Target, a DUF4440 domain-containing protein from Bacteroidota: MSSIILNEQKILDIENQLREAMQKSDVGILDQLLHDDLLFVLSDGEVITKEMDLETHRSGNLVLEEITSSIDSVKQIGENVVVTLSSKIKGKMLEQNFEGNFRYLRVWKMFDGQLKVIAGSCVAI

Starting nanobody (VHH): QVQLQESGGGLVQAGGSLRLSCAASGSTGYIAIAGWYRQAPGKQREFVAISNRLPPVYAGSVKGRFTISRDNAKNTVYLQMNSLEPEDTAVYYCNVVISGQQYWGQGTQVTVSA

A model of the two together, with the target as the first chain:
Amino acid sequence: MSSIILNEQKILDIENQLREAMQKSDVGILDQLLHDDLLFVLSDGEVITKEMDLETHRSGNLVLEEITSSIDSVKQIGENVVVTLSSKIKGKMLEQNFEGNFRYLRVWKMFDGQLKVIAGSCVAI
Amino acid sequence: QVQLQESGGGLVQAGGSLRLSCAASGSTGYIAIAGWYRQAPGKQREFVAISNRLPPVYAGSVKGRFTISRDNAKNTVYLQMNSLEPEDTAVYYCNVVISGQQYWGQGTQVTVSA
Repeated sequence: MSSIILNEQKILDIENQLREAMQKSDVGILDQLLHDDLLFVLSDGEVITKEMDLETHRSGNLVLEEITSSIDSVKQIGENVVVTLSSKIKGKMLEQNFEGNFRYLRVWKMFDGQLKVIAGSCVAI
Repeated sequence: QVQLQESGGGLVQAGGSLRLSCAASGSTGYIAIAGWYRQAPGKQREFVAISNRLPPVYAGSVKGRFTISRDNAKNTVYLQMNSLEPEDTAVYYCNVVISGQQYWGQGTQVTVSA
């Protein structure tokens, strides 16, 4: 039974914090926002862990230069919050410029008063 | 010592298909970034496809015809090439990042005849 009411503004704020951390490759903040047991499903079917995701940012071989996001839906289900959002991303992978449009699904859960991502996926749109 | 072994190249008629493979050995690391490049005779090496935690990105000339994929359990990267045209003739190179280090394959020849 959820004892915490989360409003849309709080979800917007935490999603913005995550977006900024990804754009800056701020591994310290990403470590705080991502649960240790996180699983993320990539569009090619691969499943990555939190540590694999953090390593991508530490290496500097993926740089997300611009991220523009719009939340599509927010659903609170007990202590979990399911978010879908659309993002336009520009950046570089190994010196190769790219740009694309993506839809994310992320599941947030409250742990000791702090929201953390526990699952997600990303597809091209 | 990481080594990349490319395979799957060869001669094919226009309109045909080939699947390139690039297997990494000598490491227990995860392939964080996978890419394919190609170089035709007398031309500079050009980007073909790249994949990371985001959906893949393709060069405009191959978009819709080529698909990059990977199997991290086998440390292998693939390039499925469909609807091949003579202009796709080139040596194809895989490029991967494992444990923050970039590695290149030796190249595999793809020849598309009219």

The site combined target strands, loops and a helix, with nonpolar side chains such as Met52, Leu62, Met93, Leu94 and Phe98 lying near the acidic Glu46, Asp53 and Glu55. The nanobody approached it with all three CDRs and some framework. Numbering runs sequentially along each chain, without an antibody scheme. All structures and binding outcomes here are in silico predictions, and none was measured. Each step was compared with the parent, meaning the best design up to that point.

Step 1 was L54R, which, per the model, probably impaired recognition of the target. Leu54 in the binder's CDR2 had rested against the target's Phe98, and the arginine variant could not be placed reliably. A charged group was presumably a poor substitute for leucine beside that aromatic ring.

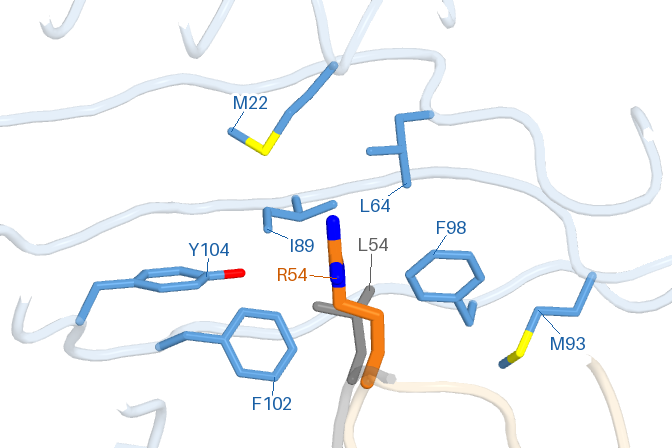
L54R near target Met93, Phe98 and Phe102, with the old side chain in gray, the new one in orange and target residues in blue. Dashes in these pictures mark polar contacts in a single prediction; the text goes by what most predictions agree on, which may be fewer bonds.

In step 2, V97N lowered predicted binding. Val97 in CDR3 had contacted the target's Asn61 and Leu94, and with asparagine the binding mode became uncertain. The two side chains are similar in size, so the likelier problem was a polar amide next to that leucine.

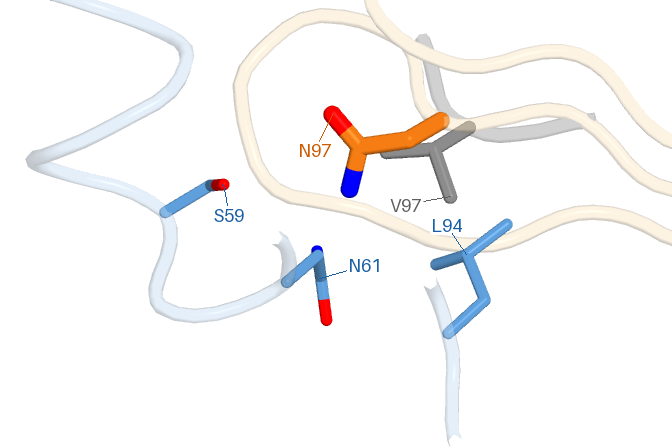
V97N with target Ser59, Asn61 and Leu94.

For step 3, our calculations indicated that V97A favored complex formation, and it became the parent. Ala97 kept the target's Leu94 but let go of Asn61. Elsewhere, binder Leu54 reached target Met93, while binder Ile50 lost target Leu94. Taken with the asparagine result, this suggested that position 97 suited a small nonpolar residue.

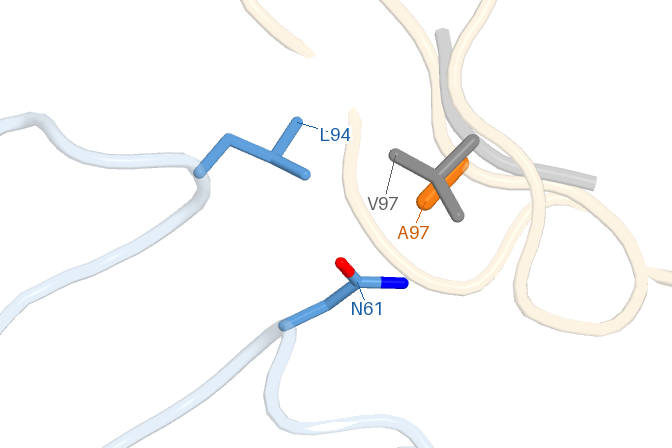
V97A with target Asn61 and Leu94.

With R53G in step 4, the binder was predicted to hold the target more tightly, and the edit was kept. Arg53 in CDR2 had lain against the target's Leu62 and formed a salt bridge with its Asp53, whereas glycine only grazed target Leu42 and Ser43. Binder Ile50 regained target Leu94, and framework Arg70 met target Glu46, though some other CDR2 contacts went. Removing the long side chain may have let the loop settle in a way worth more than the salt bridge.

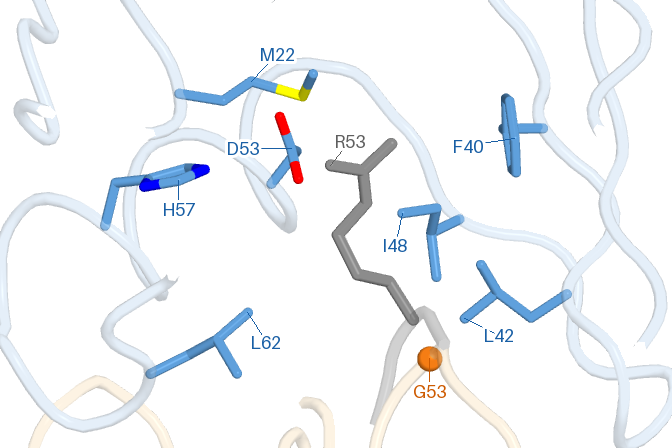
R53G with target Leu42, Asp53 and Leu62.

Step 5, Y30E, probably impaired recognition severely, according to the model. Tyr30 in CDR1 had covered the target's Ile48 and Met52, and the glutamate variant found no dependable placement. Trading a broad ring for a carboxylate plausibly left those nonpolar residues uncovered and added negative charge to an already acidic area.

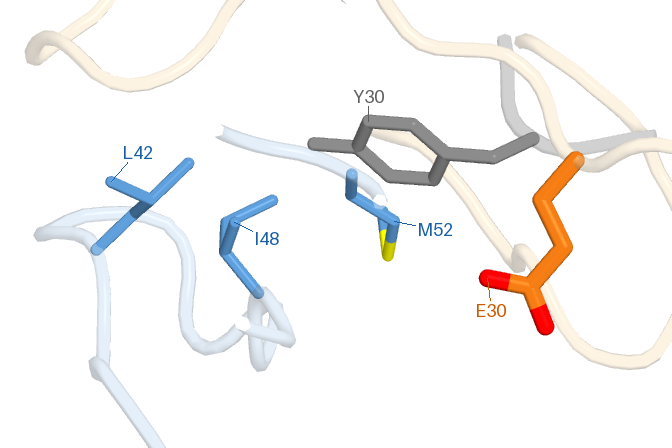
Y30E with target Leu42, Ile48 and Met52.

In step 6, Y30Q+S51G+N95I lowered predicted binding. Binder Gln30 kept the target's Met52 but lost Ile48, and position 51 in CDR2 still only brushed target Met93. In CDR3, Ile95 made fuller contact with target Leu94 and Gln102 gained a hydrogen bond to target Asn61, which Ala97 no longer touched. Losing the tyrosine ring fitted the previous result, but these edits could not be judged separately.

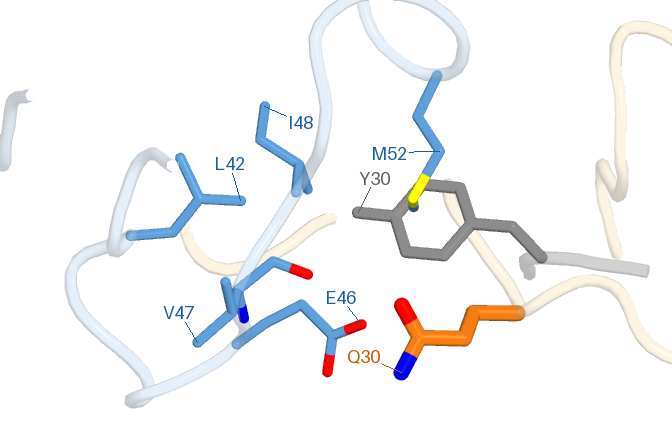
Y30Q with target Ile48 and Met52.

Our calculations indicated that N52F, step 7, disfavored complex formation. Asn52 in CDR2 had touched the target's Met93, and phenylalanine added target Leu62. However, binder Tyr30 lost target Ile48, binder Ile33 lost target Met93, and framework Tyr37 lost its hydrogen bond to target Gln96. In this parent, the ring seemed to fit at its neighbors' expense.

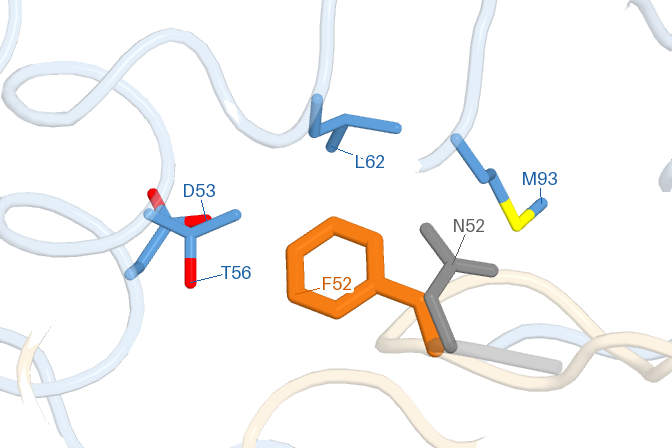
N52F with target Thr56, Leu62 and Met93.

Carrying I50K+N52Y+P55Y in step 8, the binder was expected to bind far more loosely. In the parent's CDR2, Ile50 had contacted the target's Met93, Leu94 and Gln96, Asn52 its Met93, and Pro55 its Phe102 and Ala124. The variant had no convincing bound arrangement. A lysine in that largely nonpolar patch and crowding by the tyrosines were both possible causes.

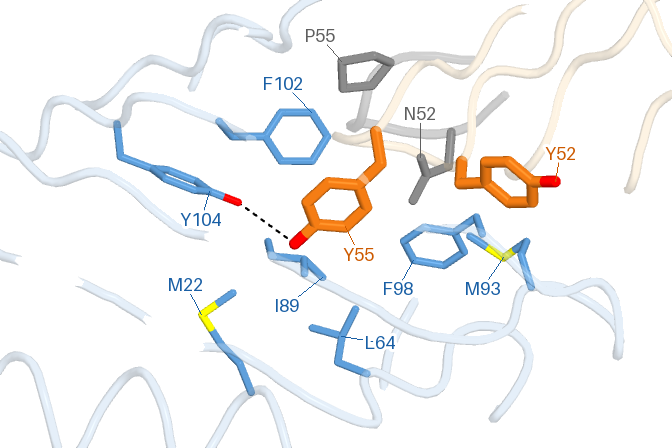
P55Y and N52Y with target Met93, Phe98 and Phe102.

Per the model, I31P+P55M+S99R in step 9 probably enhanced recognition, and all three edits were carried forward. Position 31 in CDR1 had no steady contact before or after. Binder Met55 lay along the target's Phe98 and Glu99, where proline had met Phe102 and Ala124. In CDR3, Ser99 had hardly reached target Glu55, while Arg99 formed a salt bridge with it. Binder Ala32 and Asn52 also picked up target Thr56 and Leu62, respectively, and the backbone of binder Leu54 hydrogen-bonded to target Ser43. A flexible methionine suited the aromatic surface chemically, but no single edit could be credited.

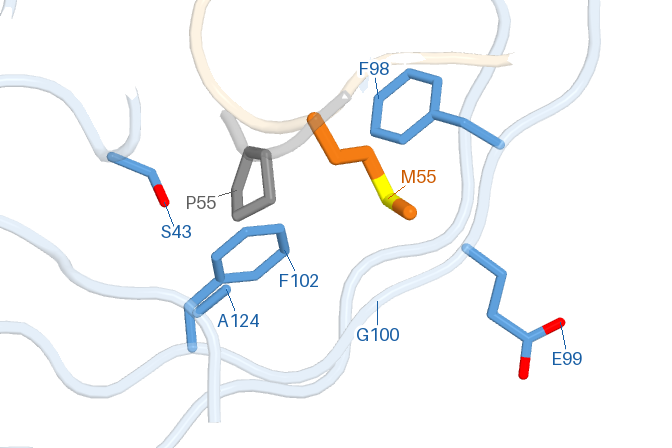
P55M with target Phe98, Glu99 and Phe102.

Step 10 tried N52F on this new parent, and here too it lowered predicted binding. The ring kept the target's Met93 and exchanged Leu62 for Phe98. Meanwhile, binder Tyr30, Ala32 and Val57 lost target Ile48, Thr56 and Met93, respectively. As a lone edit, phenylalanine again appeared to disturb more than it added.

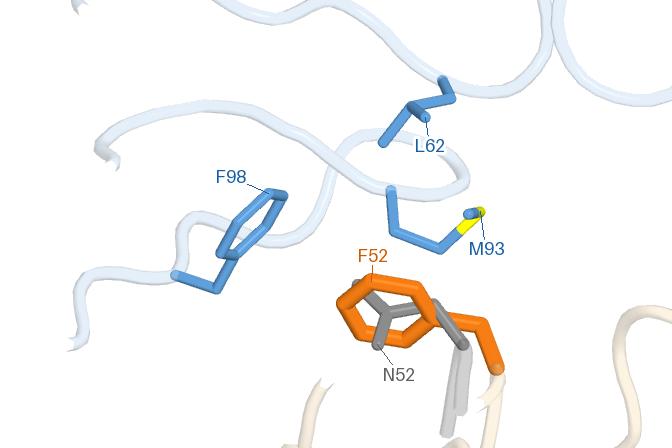
N52F with target Leu62, Met93 and Phe98.

For step 11, our calculations indicated that G29T+G53L+G100P strongly disfavored complex formation. Binder Gly29 had only skimmed the target's Glu55, and binder Gly100 its Ser59 and Asn61. Binder Gly53, however, now made backbone-to-backbone hydrogen bonds with target Ser43 and Asp44. The variant's placement was unresolved. A leucine could have obstructed that close approach, although replacing any of these glycines might have strained a loop.

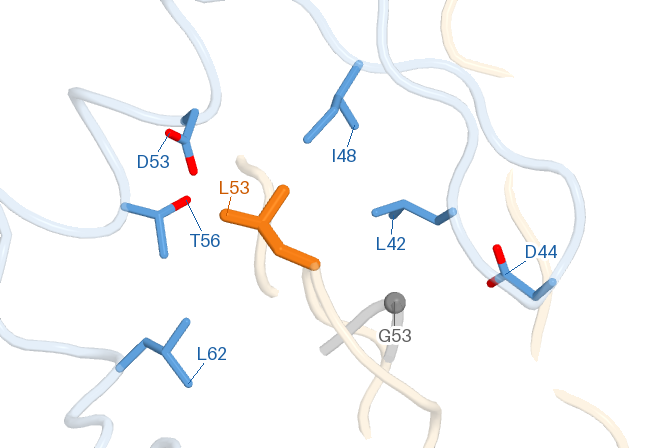
G53L with target Leu42, Asp44 and Leu62.

With Y30W+S51L+L54D in step 12, the binder was predicted to bind much more loosely, and no trustworthy complex emerged. Binder Tyr30 had covered the target's Ile48 and Met52 and made a backbone hydrogen bond to its Glu55, while binder Ser51 had just brushed target Met93. Binder Leu54 had touched target Phe102 as well as bonding to target Ser43. A charge at position 54 echoed step 1, but the bulkier residues at 30 and 51 may also have mattered.

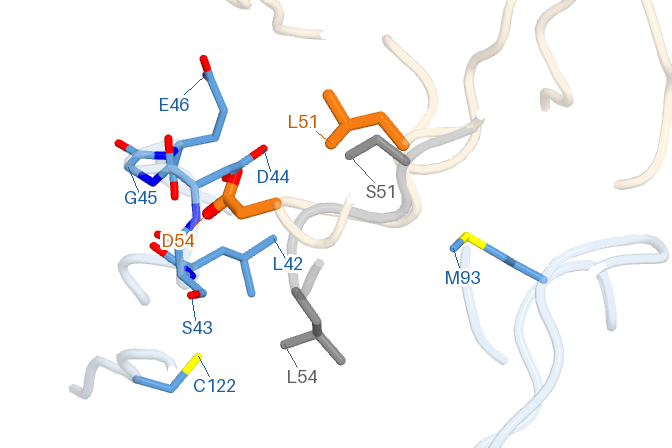
L54D and S51L, with the variant laid onto the parent's pose, near target Ser43, Asp44 and Met93.

Step 13, R99N, probably left recognition intact in the model, so the parent kept its arginine. Binder Asn99 still lay against the target's Glu55, without the salt bridge. That suggested the charge pair contributed little, as is common where water competes for both partners.

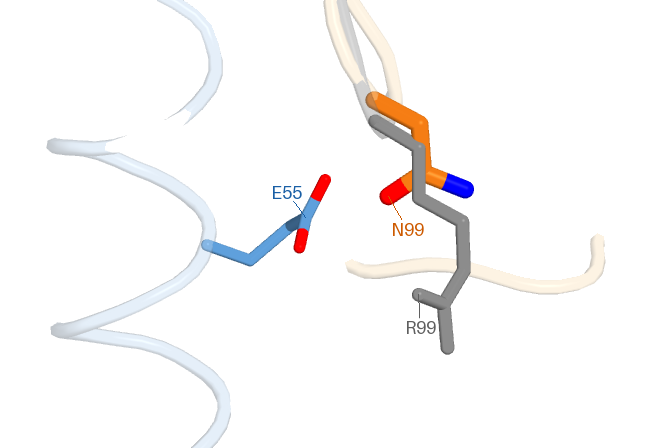
R99N with target Glu55.

In step 14, G29D+S51I+L54I sharply lowered predicted binding and left the binder's position in doubt. Binder Gly29 and Ser51 had been marginal contacts, whereas binder Leu54 had engaged the target's Ser43 and Phe102. Aspartate may have been repelled by target Glu55, or the beta-branched isoleucines may have distorted CDR2. The contacts could not distinguish these explanations.

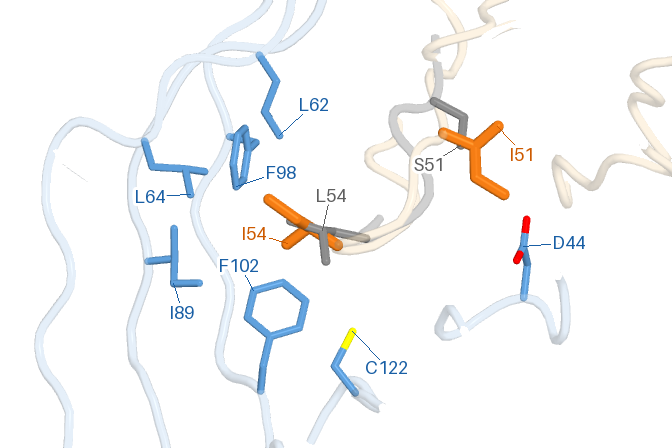
L54I and S51I with target Leu62, Phe98 and Phe102.

Our calculations indicated that N52F+V57I+G100S, step 15, favored complex formation, and it became the parent. Binder Phe52 met the target's Met93 and Phe98, as in step 10. Ile57 in CDR2 kept target Phe98 and exchanged Met93 for Gln96, while binder Ser100 only lightly touched target Glu55 and Ser59. Binder Tyr30 and Ala32 again lost contacts, and the hydrogen bond from binder Leu54 to target Ser43 went too. Since N52F alone had hurt this same parent, the gain needed at least one of the other edits. Isoleucine may have complemented the ring around target Phe98, but that was not isolated.

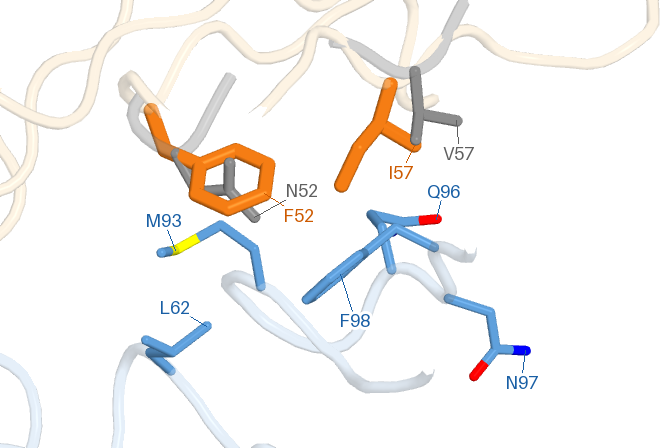
N52F and V57I with target Met93, Gln96 and Phe98.

With F52Y in step 16, the binder was expected to bind more loosely. Tyrosine kept the target's Met93 but left Phe98 for Leu42 and Leu62. CDR1 gained some contacts, yet binder Ile33, Ile50 and Ile57 lost target Met93, Leu94 and Gln96, respectively. Accommodating the hydroxyl apparently shifted the ring and loosened the surrounding cluster.

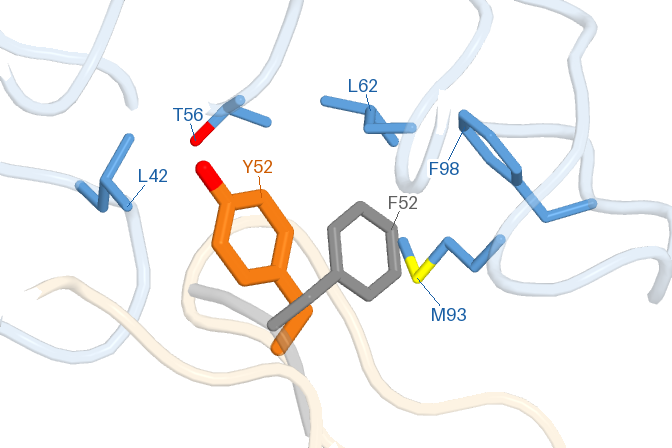
F52Y with target Leu42, Leu62, Met93 and Phe98.

Per the model, I57S in step 17 probably impaired recognition severely. Binder Ile57 had spanned the target's Gln96 and Phe98, and the serine variant could not be positioned with any certainty. Valine and isoleucine had both served here, so the site seemed to need nonpolar bulk that serine lacked.

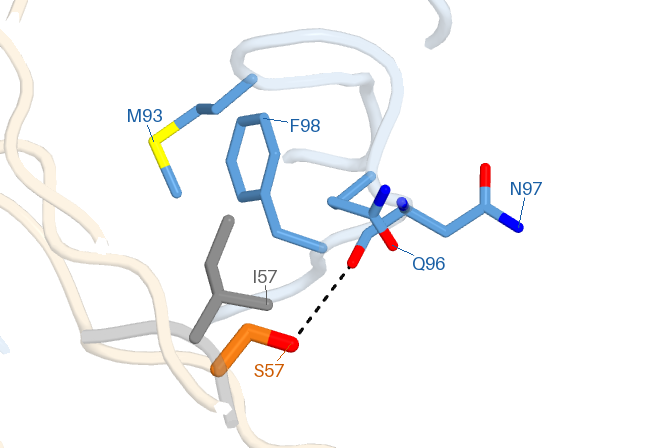
I57S with target Gln96 and Phe98.

In step 18, G53A+M55I+S100G greatly lowered predicted binding, again without a reliable complex. Binder Gly53 had paired with the backbone of target Ser43 and Asp44, binder Met55 had stretched across target Phe98, Glu99 and Phe102, and binder Ser100 had made only slight contact. Earlier parents had tolerated Gly100, which made the CDR2 edits the likelier culprits. A methyl might have hindered the backbone pairing, or isoleucine might have lacked methionine's reach.

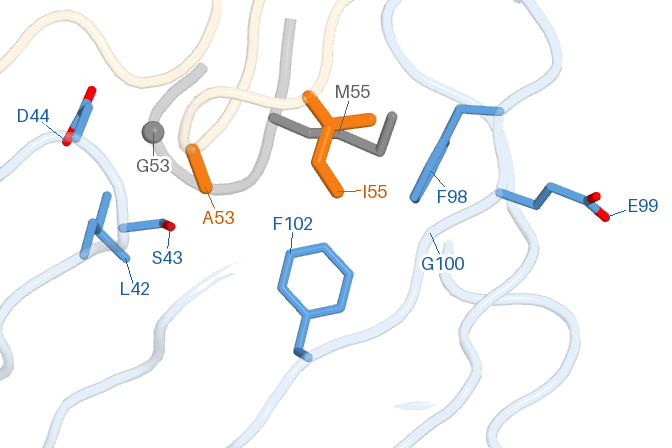
M55I and G53A with target Ser43, Asp44, Phe98 and Phe102.

The best design overall came from step 15 and carried I31P+N52F+R53G+P55M+V57I+V97A+S99R+G100S. It was predicted to bind far better than the start, with a confidently modelled interface.

Its sequence: QVQLQESGGGLVQAGGSLRLSCAASGSTGYPAIAGWYRQAPGKQREFVAISFGLMPIYAGSVKGRFTISRDNAKNTVYLQMNSLEPEDTAVYYCNVAIRSQQYWGQGTQVTVSA

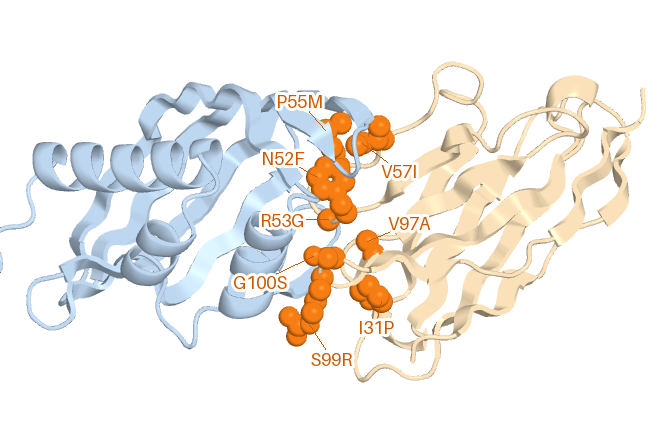
The whole final complex, with the target in pale blue, the binder in pale orange and side chains that differ from the start as orange spheres.

The predictions favored a binder that covered the target's Met93, Leu94, Phe98 and Phe102 with nonpolar side chains, mostly from CDR2. On the binder, that meant Ile33, Ile50, Leu54, Met55 and Ile57, with Phe52 favored only alongside V57I+G100S. They also favored glycine at binder position 53, whose backbone paired with target Ser43 and Asp44, and a small nonpolar residue at 97 against target Leu94. At the edges, framework Phe47 met target Gln96 and framework Asn72 hydrogen-bonded to target Glu46, though neither was varied. Binder position 99 accepted either arginine or asparagine beside target Glu55.

The predictions argued for keeping binder Tyr30 and for avoiding a charge at 54, small polar residues at 57 or 97, and a hydroxyl on the ring at 52. Every variant with a side chain at 53 in place of the glycine also fared badly, though always with other edits present. Overall, the model preferred a close nonpolar fit and backbone hydrogen bonds to salt bridges.